# Nanobody design against the plasmid pRiA4b Orf3-like domain-containing protein

Target sequence: MSLNTTAVRIKVSLKDVKPEVMRRLVVPVTLRLDRLHLTLQAAFGWTNSHLFEFFAGEVRWGIPDPDGDFGPQPIDARKARLSDIVQETGAKTIHYLYDFGDSWDHVIKLEKWFDNTTTEGLPLLLEAAGRCPPEDVGGAPGYAEYLDAIGDPAHPEHHHMRLWGPERFDPNVVDWTALEAAVNALSGGWKPRRRSTRLT

Starting nanobody, numbered sequentially rather than by an antibody scheme: QLQLVESGGGLVQAGGSLRLSCTASGSGSAMGWFRQGPGKEREFVASILWRIGRTYYVDSVKGRFTISRDNAKNTLYLQMNSLKSEDTAVYYCAAETDSKTPRYQHWGKGTRVTVSS

The two are predicted to dock like this:
């Protein structure tokens, strides 16, 4: 099998978040994990302002601490690819943890593998459901409390949370155009520059 | 300033057990235990992601030590079983308050554990 032309459709869901927040994408299986991180940031609408790691069972990929003093080091995500996780672990489910404080666990399901014969840039956003929670809202439990507050004018935190969060936050409304544009900007930027036809 | 206060250290026979506690003045992203033995550099022992409870251990303590937390009390624990003389150290509680580098920005003053043979 030529991994260079192999793509995979992935379904990515935020664990323990209601209403459901889900994205479906097509990515090259050879996509580096640091680039998969940026792809998921764009597809969800995160701001890439916190640490991350991928894990499958006990095996972890992330950015190693340059000092090396703060615990077991992950495999370097800048030197590993999505295909490496599958080969290393045989995993059908991969976790993407974003923000060790809020601990947003994105459950990645590998759905369909196929030979990508198109020259269209990948990654490609196929589907989106649910608005991404606000950054720093306090993870899945904090988000549930945030929604309770903004949805109930009698809640003690109603006015505070409506001012704190985005204007008119609706958990069921996705700005598809914005998310698609953000993902397309990445795939466009990662295309190899066409060799110049400069005649010298 | 996040404050961390360790307790539970003491003298114990090899093969024995101790439980360390660390009370924090507020919540962090992650908390952990580090130790410094006589004449040695500080080393990582164990850590826990505060919200979801995912744990990490140095290999030399896996199966013997268990890190846990009580979110309601802002308290971190280290259950140390099957203690060995090489576990003798000052044990430090550490916390990070933001998922950014440098990690573990806050440290306690430590609690001494002595394992006699």
């Amino acid at each position: 099998m030529s991994l260079n032309t192999t793509a995979v459709r992935i379904k990515v869901s935020l664990k323990d978040v209601k209403p459901e927040v889900m994205r479906r994408l097509v990515v090259p299986v050879t996509l580096r994990l640091d680039r998969l991180h940026l792809t998921l940031q764009a597809a969800f609408g995160w701001t890439n302002s916190h640490l991350f790691e991928f894990f499958a069972g006990e095996v972890r990929w992330g950015i190693p601490d340059p000092d090396g003093d703060f615990g077991p080091q992950p495999i370097d995500a800048r030197k590993a690819r999505l295909s490496d996780i599958v080969q290393e672990t045989g995993a059908k489910t991969i976790h993407y943890l974003y923000d060790f404080g809020d601990s947003w666990d994105h459950v990645i399901k590998l759905e369909k593998w196929f030979d990508n014969t198109t020259t269209e840039g990948l990654p490609l956003l196929l589907e989106a459901a649910g608005r991404c929670p606000p950054e720093d809202v306090g993870g899945a439990p904090g988000y549930a409390e945030y929604l309770d507050a903004i949805g109930d004018p009698a809640h003690p935190e109603h006015h505070h949370m409506r001012l704190w969060g985005p204007e008119r936050f609706d958990p069921n409304v996705v700005d598809w155009t914005a998310l698609e544009a953000a993902v397309n900007a990445l795939s466009g930027g990662w295309k190899p520059r066409r060799r110049s036809t400069r005649l010298t | 300033q996040l404050q961390l206060v360790e307790s539970g250290g003491g003298l114990v026979q090899a093969g024995g057990s101790l439980r360390l506690s660390c009370t924090a003045s507020g919540s962090g992203s992650a908390m952990g235990w580090f130790r410094q033995g006589p004449g040695k550099e500080r080393e990582f022992v164990a850590s826990i992601l505060w919200r979801i409870g995912r744990t990490y251990y140095v290999d030399s303590v896996k199966g013997r030590f268990t890190i846990s937390r009580d979110n309601a009390k802002n308290t971190l624990y280290l259950q140390m079983n099957s203690l060995k003389s090489e576990d003798t150290a000052v044990y430090y509680c550490a916390a990070e308050t933001d998922s950014k580098t440098p990690r573990y920005q806050h440290w306690g003053k430590g609690t001494r554990v002595t394992v006699s043979s």

All structures and binding outcomes here are computed predictions, not measurements.

## Around the target's F100 loop and E53 strand

Round 1. Binder L49 rests against target F100. What does L49→E do?

Result: Predicted binding is greatly reduced, and no reliable binding arrangement emerges. A charge is probably costly to bury beside an aromatic ring.

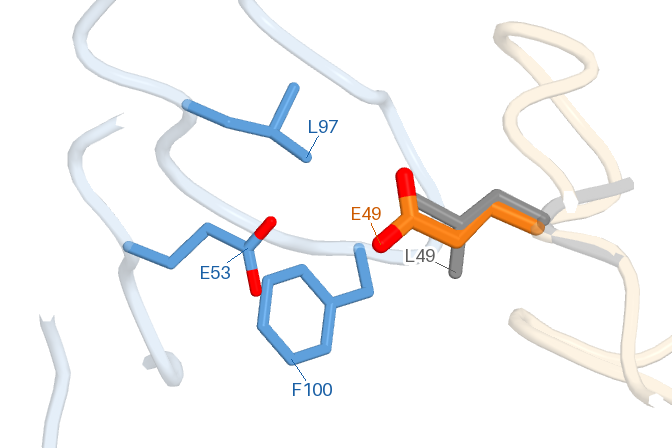
L49→E overlaid on the earlier pose, with the old side chain gray, the new one orange and target E53, L97 and F100 blue. The close-ups each come from a single predicted structure, whose polar contacts are dashed; the text goes by what most predictions agree on, which may be fewer bonds.

Round 2. How does L49→W, which brings a larger side chain to the same contact with target F100, fare?

Result: The substitution is predicted to be damaging, and again the binder cannot be placed with confidence. Tryptophan may be too bulky, and L49 stays.

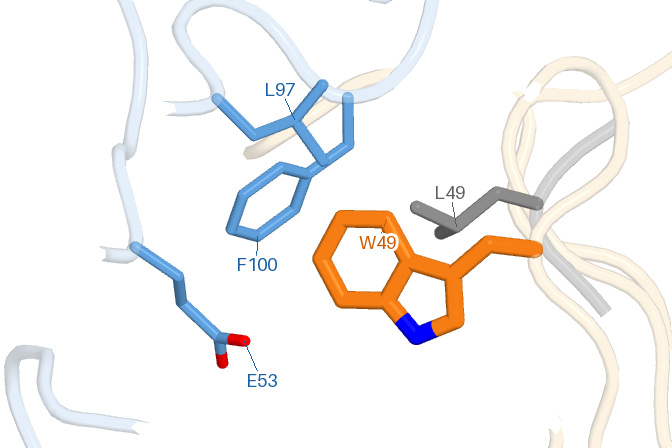
L49→W with target E53, L97 and F100.

Round 3. Binder R51 hydrogen-bonds to the backbone of target G101 and G138 and touches D102. What follows from R51→I?

Result: Predicted binding is improved, and this becomes the working design. I51 lies against target D102 and P141, while binder S99 trades its contacts with target F100 for a hydrogen bond to H50. A compact nonpolar group may suit the proline surface better than a long, charged one.

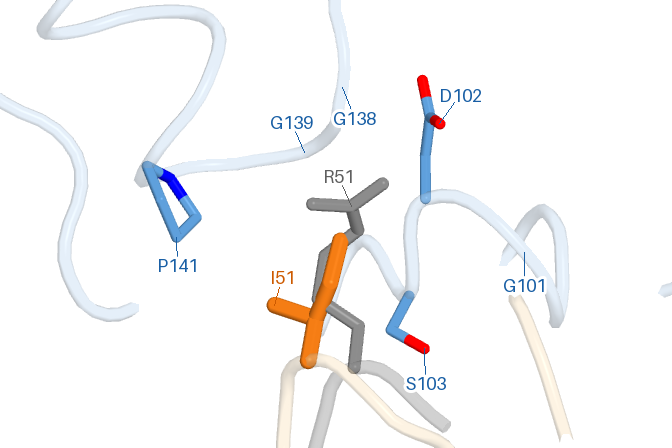
R51→I with target G101, D102, S103, G138, G139 and P141.

Round 4. Binder Y56 hydrogen-bonds to target E53 and leans on R60. What about Y56→N?

Result: Predicted binding is reduced, so Y56 stays. N56 only grazes target R60 and is probably too short to reach E53. Binder L49 also loses contact with target F100.

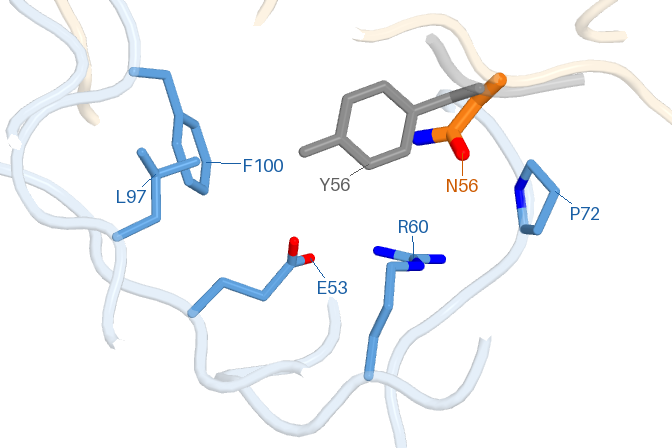
Y56→N with target E53, R60, P72, L97 and F100.

## The target's H50 and F70 loops and their surroundings

Round 5. Binder S99 hydrogen-bonds to target H50. How does S99→I fare?

Result: It is predicted to be tolerated, but is not carried forward. I99 meets target F100 and G101, and this packing may offset the lost bond.

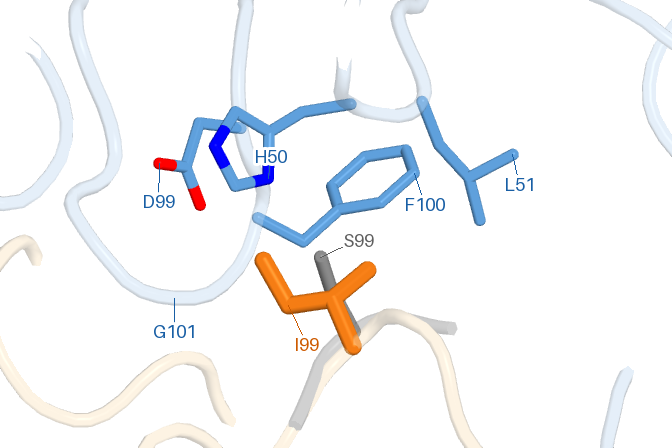
S99→I with target H50, L51, D99, F100 and G101.

Round 6. Binder Y104 sits against target F70. What happens with Y104→L?

Result: Predicted binding is sharply reduced, leaving no dependable model of the complex. Leucine is hydrophobic too, so the ring's shape or reach probably matters.

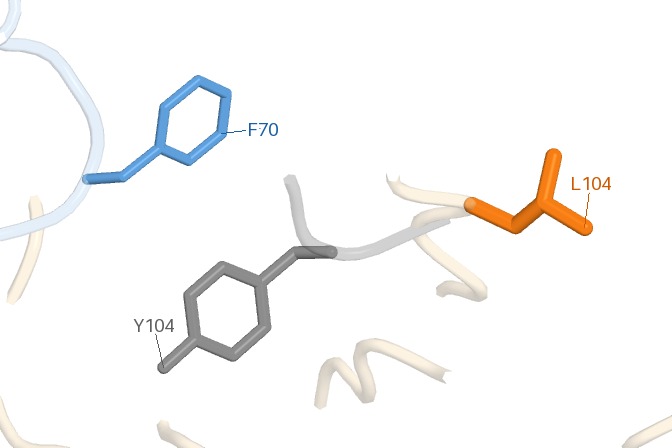
Y104→L overlaid on the earlier pose, with target F70.

Round 7. What does S99→K do, in place of the serine bonded to target H50?

Result: Predicted binding is essentially unchanged, and S99 stays. K99 forms salt bridges with target D99, D102 and D136. The cost of stripping water from these charges may cancel their attraction.

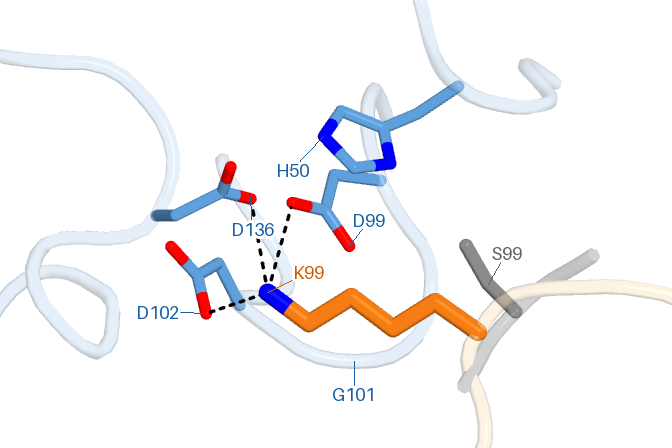
S99→K with target H50, D99, G101, D102 and D136.

Round 8. Binder P102 has no consistent contact with the target. What does P102→Y change?

Result: The substitution is predicted to be advantageous and joins I51 in the working design. Y102 nestles against target L51, D65 and F70, hydrogen-bonds to the I63 backbone and pairs its own backbone with that of D69. Binder F34 and Y104 also gain contacts with target D69. Tyrosine probably fills unused space, while removing proline frees a backbone NH for bonding.

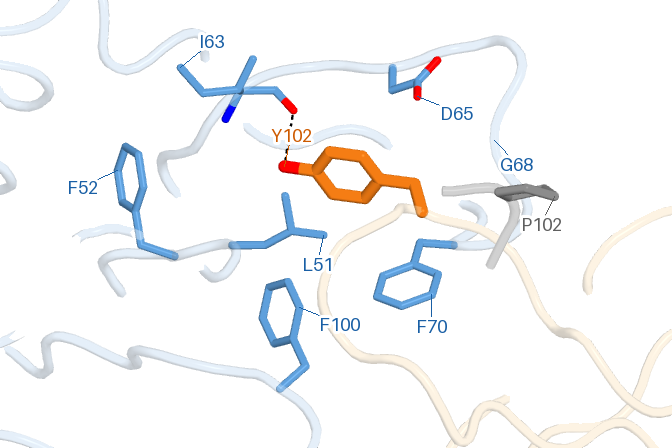
P102→Y, with the old binder overlaid on the new pose, near target L51, I63, D65 and F70.

Round 9. Binder S99 now hydrogen-bonds to target H50 and D99. What about S99→T?

Result: Predicted binding is about the same, so serine remains. T99 touches target G101 and makes neither bond, suggesting that those bonds contribute little.

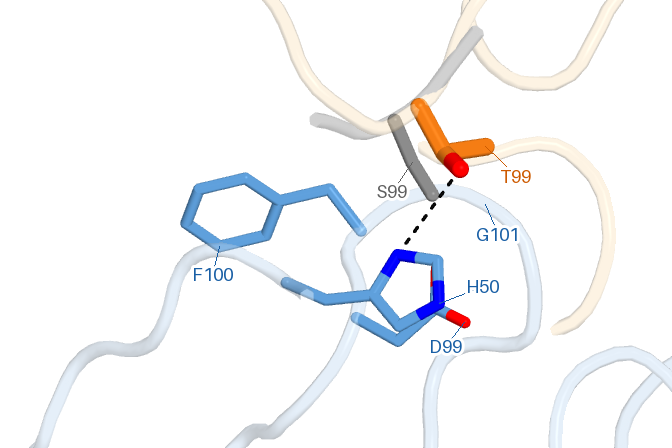
S99→T with target H50, D99, F100 and G101.

## The target's acidic residues E53, D65 and D69

Round 10. Binder R54 forms a salt bridge with target E53 and lies on F55, close to the like-charged R60. What is the effect of R54→I?

Result: It is predicted to be severely damaging. I54 still touches target F55, but the salt bridge is gone. That attraction apparently outweighs any repulsion from target R60.

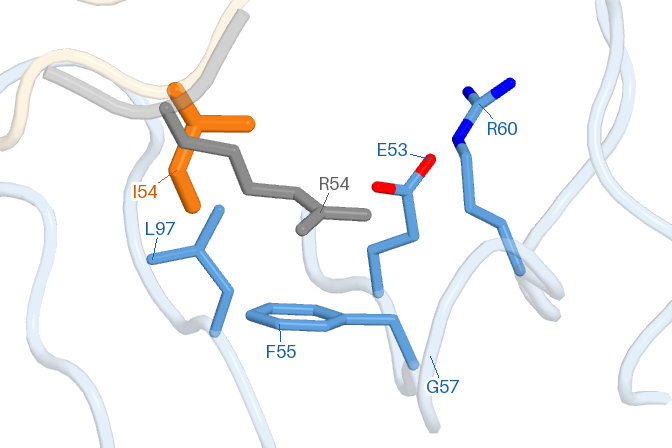
R54→I with target E53, F55, G57, R60 and L97.

Round 11. Binder Y104 now contacts target D69 and F70, and its backbone hydrogen-bonds to D69. How does Y104→N fare?

Result: Predicted binding is greatly reduced. N104 holds no lasting contact, the binder shifts, and its L49 and I51 lose target F100 and D102, respectively. The ring may help position the whole nanobody.

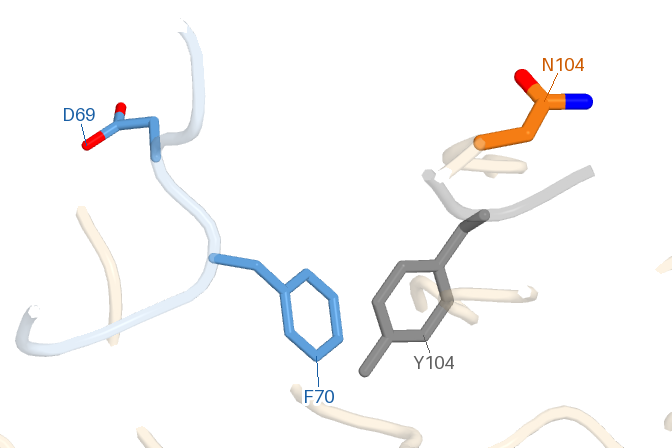
Y104→N with target D69 and F70.

Round 12. Binder R103 forms a salt bridge with target D65 and touches G68. What does the charge reversal R103→E do?

Result: This substitution is predicted to be damaging, and R103 stays. E103 merely brushes target D69 and F70. The salt bridge is lost, and the acidic loop likely repels glutamate.

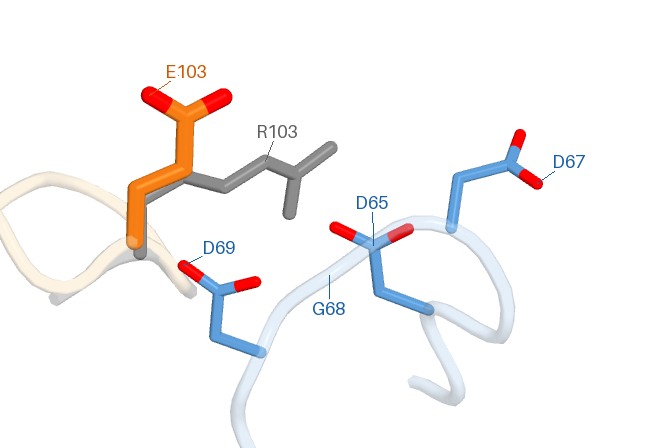
R103→E with target D65, D67, G68 and D69.

Round 13. What happens when Y104→D replaces the ring lying against target D69 and F70?

Result: Predicted binding is strongly reduced, and Y104 stays. The binder moves and D104 finds no stable partner. Since neutral replacements also fare poorly, the missing ring is a likelier cause than charge alone.

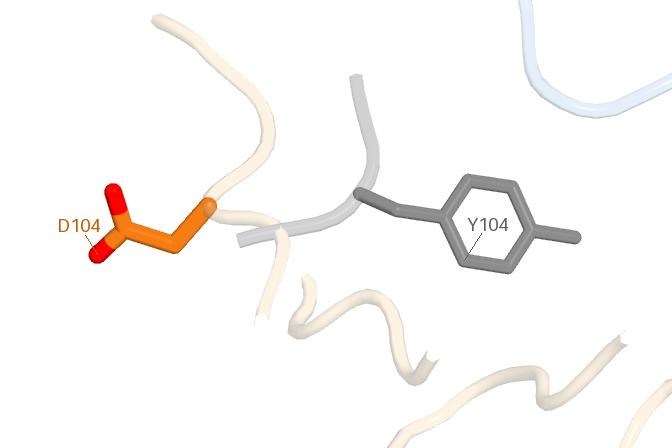
Y104→D, with the old binder overlaid on the new pose and no target residue near enough to draw.

## The target's surface from L97 to S103

Round 14. Binder A30 makes no regular contact with the target. What follows from A30→V?

Result: Predicted binding is improved, and V30 enters the working design. It reaches target F100, while binder L49 gains contact with target L97. The two extra carbons probably tighten this hydrophobic patch.

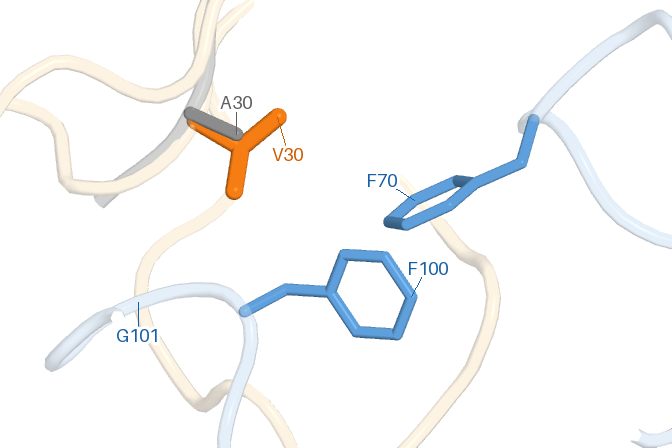
A30→V with target F70, F100 and G101.

Round 15. Binder L49 now touches both target L97 and F100. How does L49→W fare in this setting?

Result: It is predicted to be highly damaging. W49 contacts target F70 and F100 but not L97, and binder I51 loses target D102 and P141. The large ring seems to displace neighboring contacts.

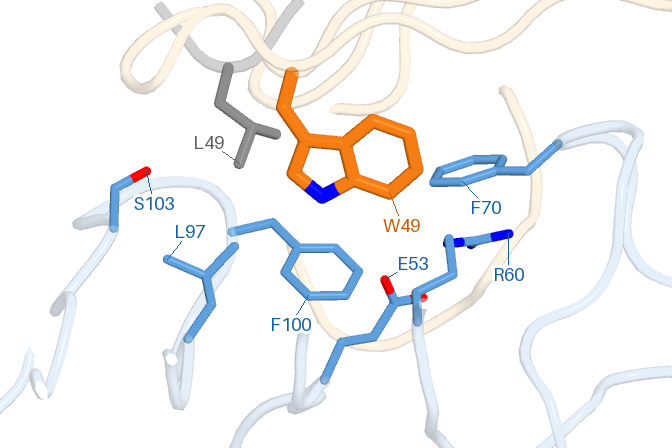
L49→W with target E53, R60, F70, L97, F100 and S103.

Round 16. Binder I52 rests on target S103. What does I52→Q do?

Result: Predicted binding is greatly reduced. Q52 touches target L97 instead, while binder L49 loses that contact and binder I51 loses target D102. A longer, polar side chain may intrude on the nonpolar packing.

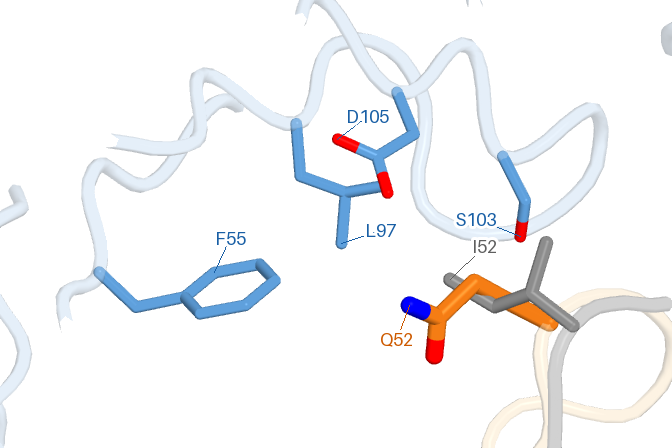
I52→Q with target F55, L97, S103 and D105.

Round 17. With binder L49 still against target L97 and F100, what is the effect of L49→Q?

Result: The substitution is predicted to be very damaging, and L49 stays. Q49 hydrogen-bonds to target E53 but gives up both hydrophobic contacts, a loss that one polar bond probably cannot repay.

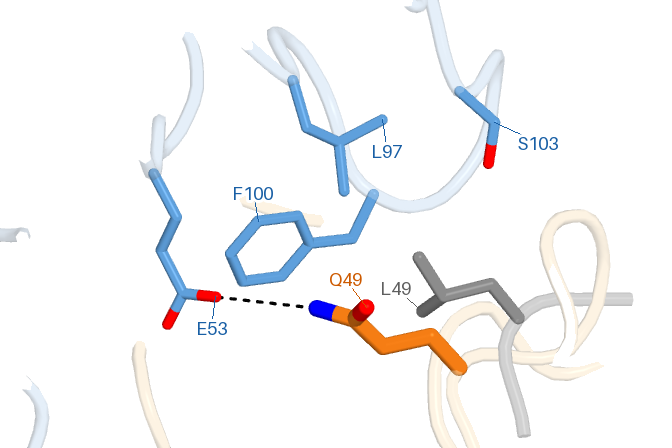
L49→Q with target E53, L97, F100 and S103.

## The whole interface

The best design carries A30→V/R51→I/P102→Y. Its predicted binding is greatly improved over the start, and its interface is modelled with confidence.

Final sequence: QLQLVESGGGLVQAGGSLRLSCTASGSGSVMGWFRQGPGKEREFVASILWIIGRTYYVDSVKGRFTISRDNAKNTLYLQMNSLKSEDTAVYYCAAETDSKTYRYQHWGKGTRVTVSS

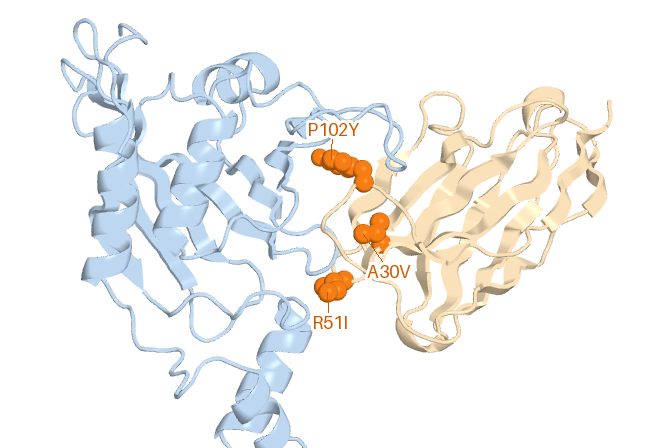
The final complex, with the target pale blue, the binder pale orange and the A30→V/R51→I/P102→Y side chains as orange spheres.

The predictions favor compact hydrophobic side chains around the target's F100 loop: binder V30 on target F100, L49 on target L97 and F100, I51 on target D102 and P141, and I52 on target S103. At the target's F70 loop they favor tyrosine at binder positions 102 and 104, combining ring packing with hydrogen bonds.

Target E53 is best served by a salt bridge from binder R54 and a hydrogen bond from binder Y56. Arginine is preferred to glutamate at binder position 103, although it has no steady contact in the final model. Binder position 99 is permissive, accepting isoleucine, lysine or threonine without predicted gain.

The predictions argue against polar, charged or oversized residues at binder position 49, glutamine at 52, removing the charge at 54, shortening 56, an acid at 103 and losing the ring at 104.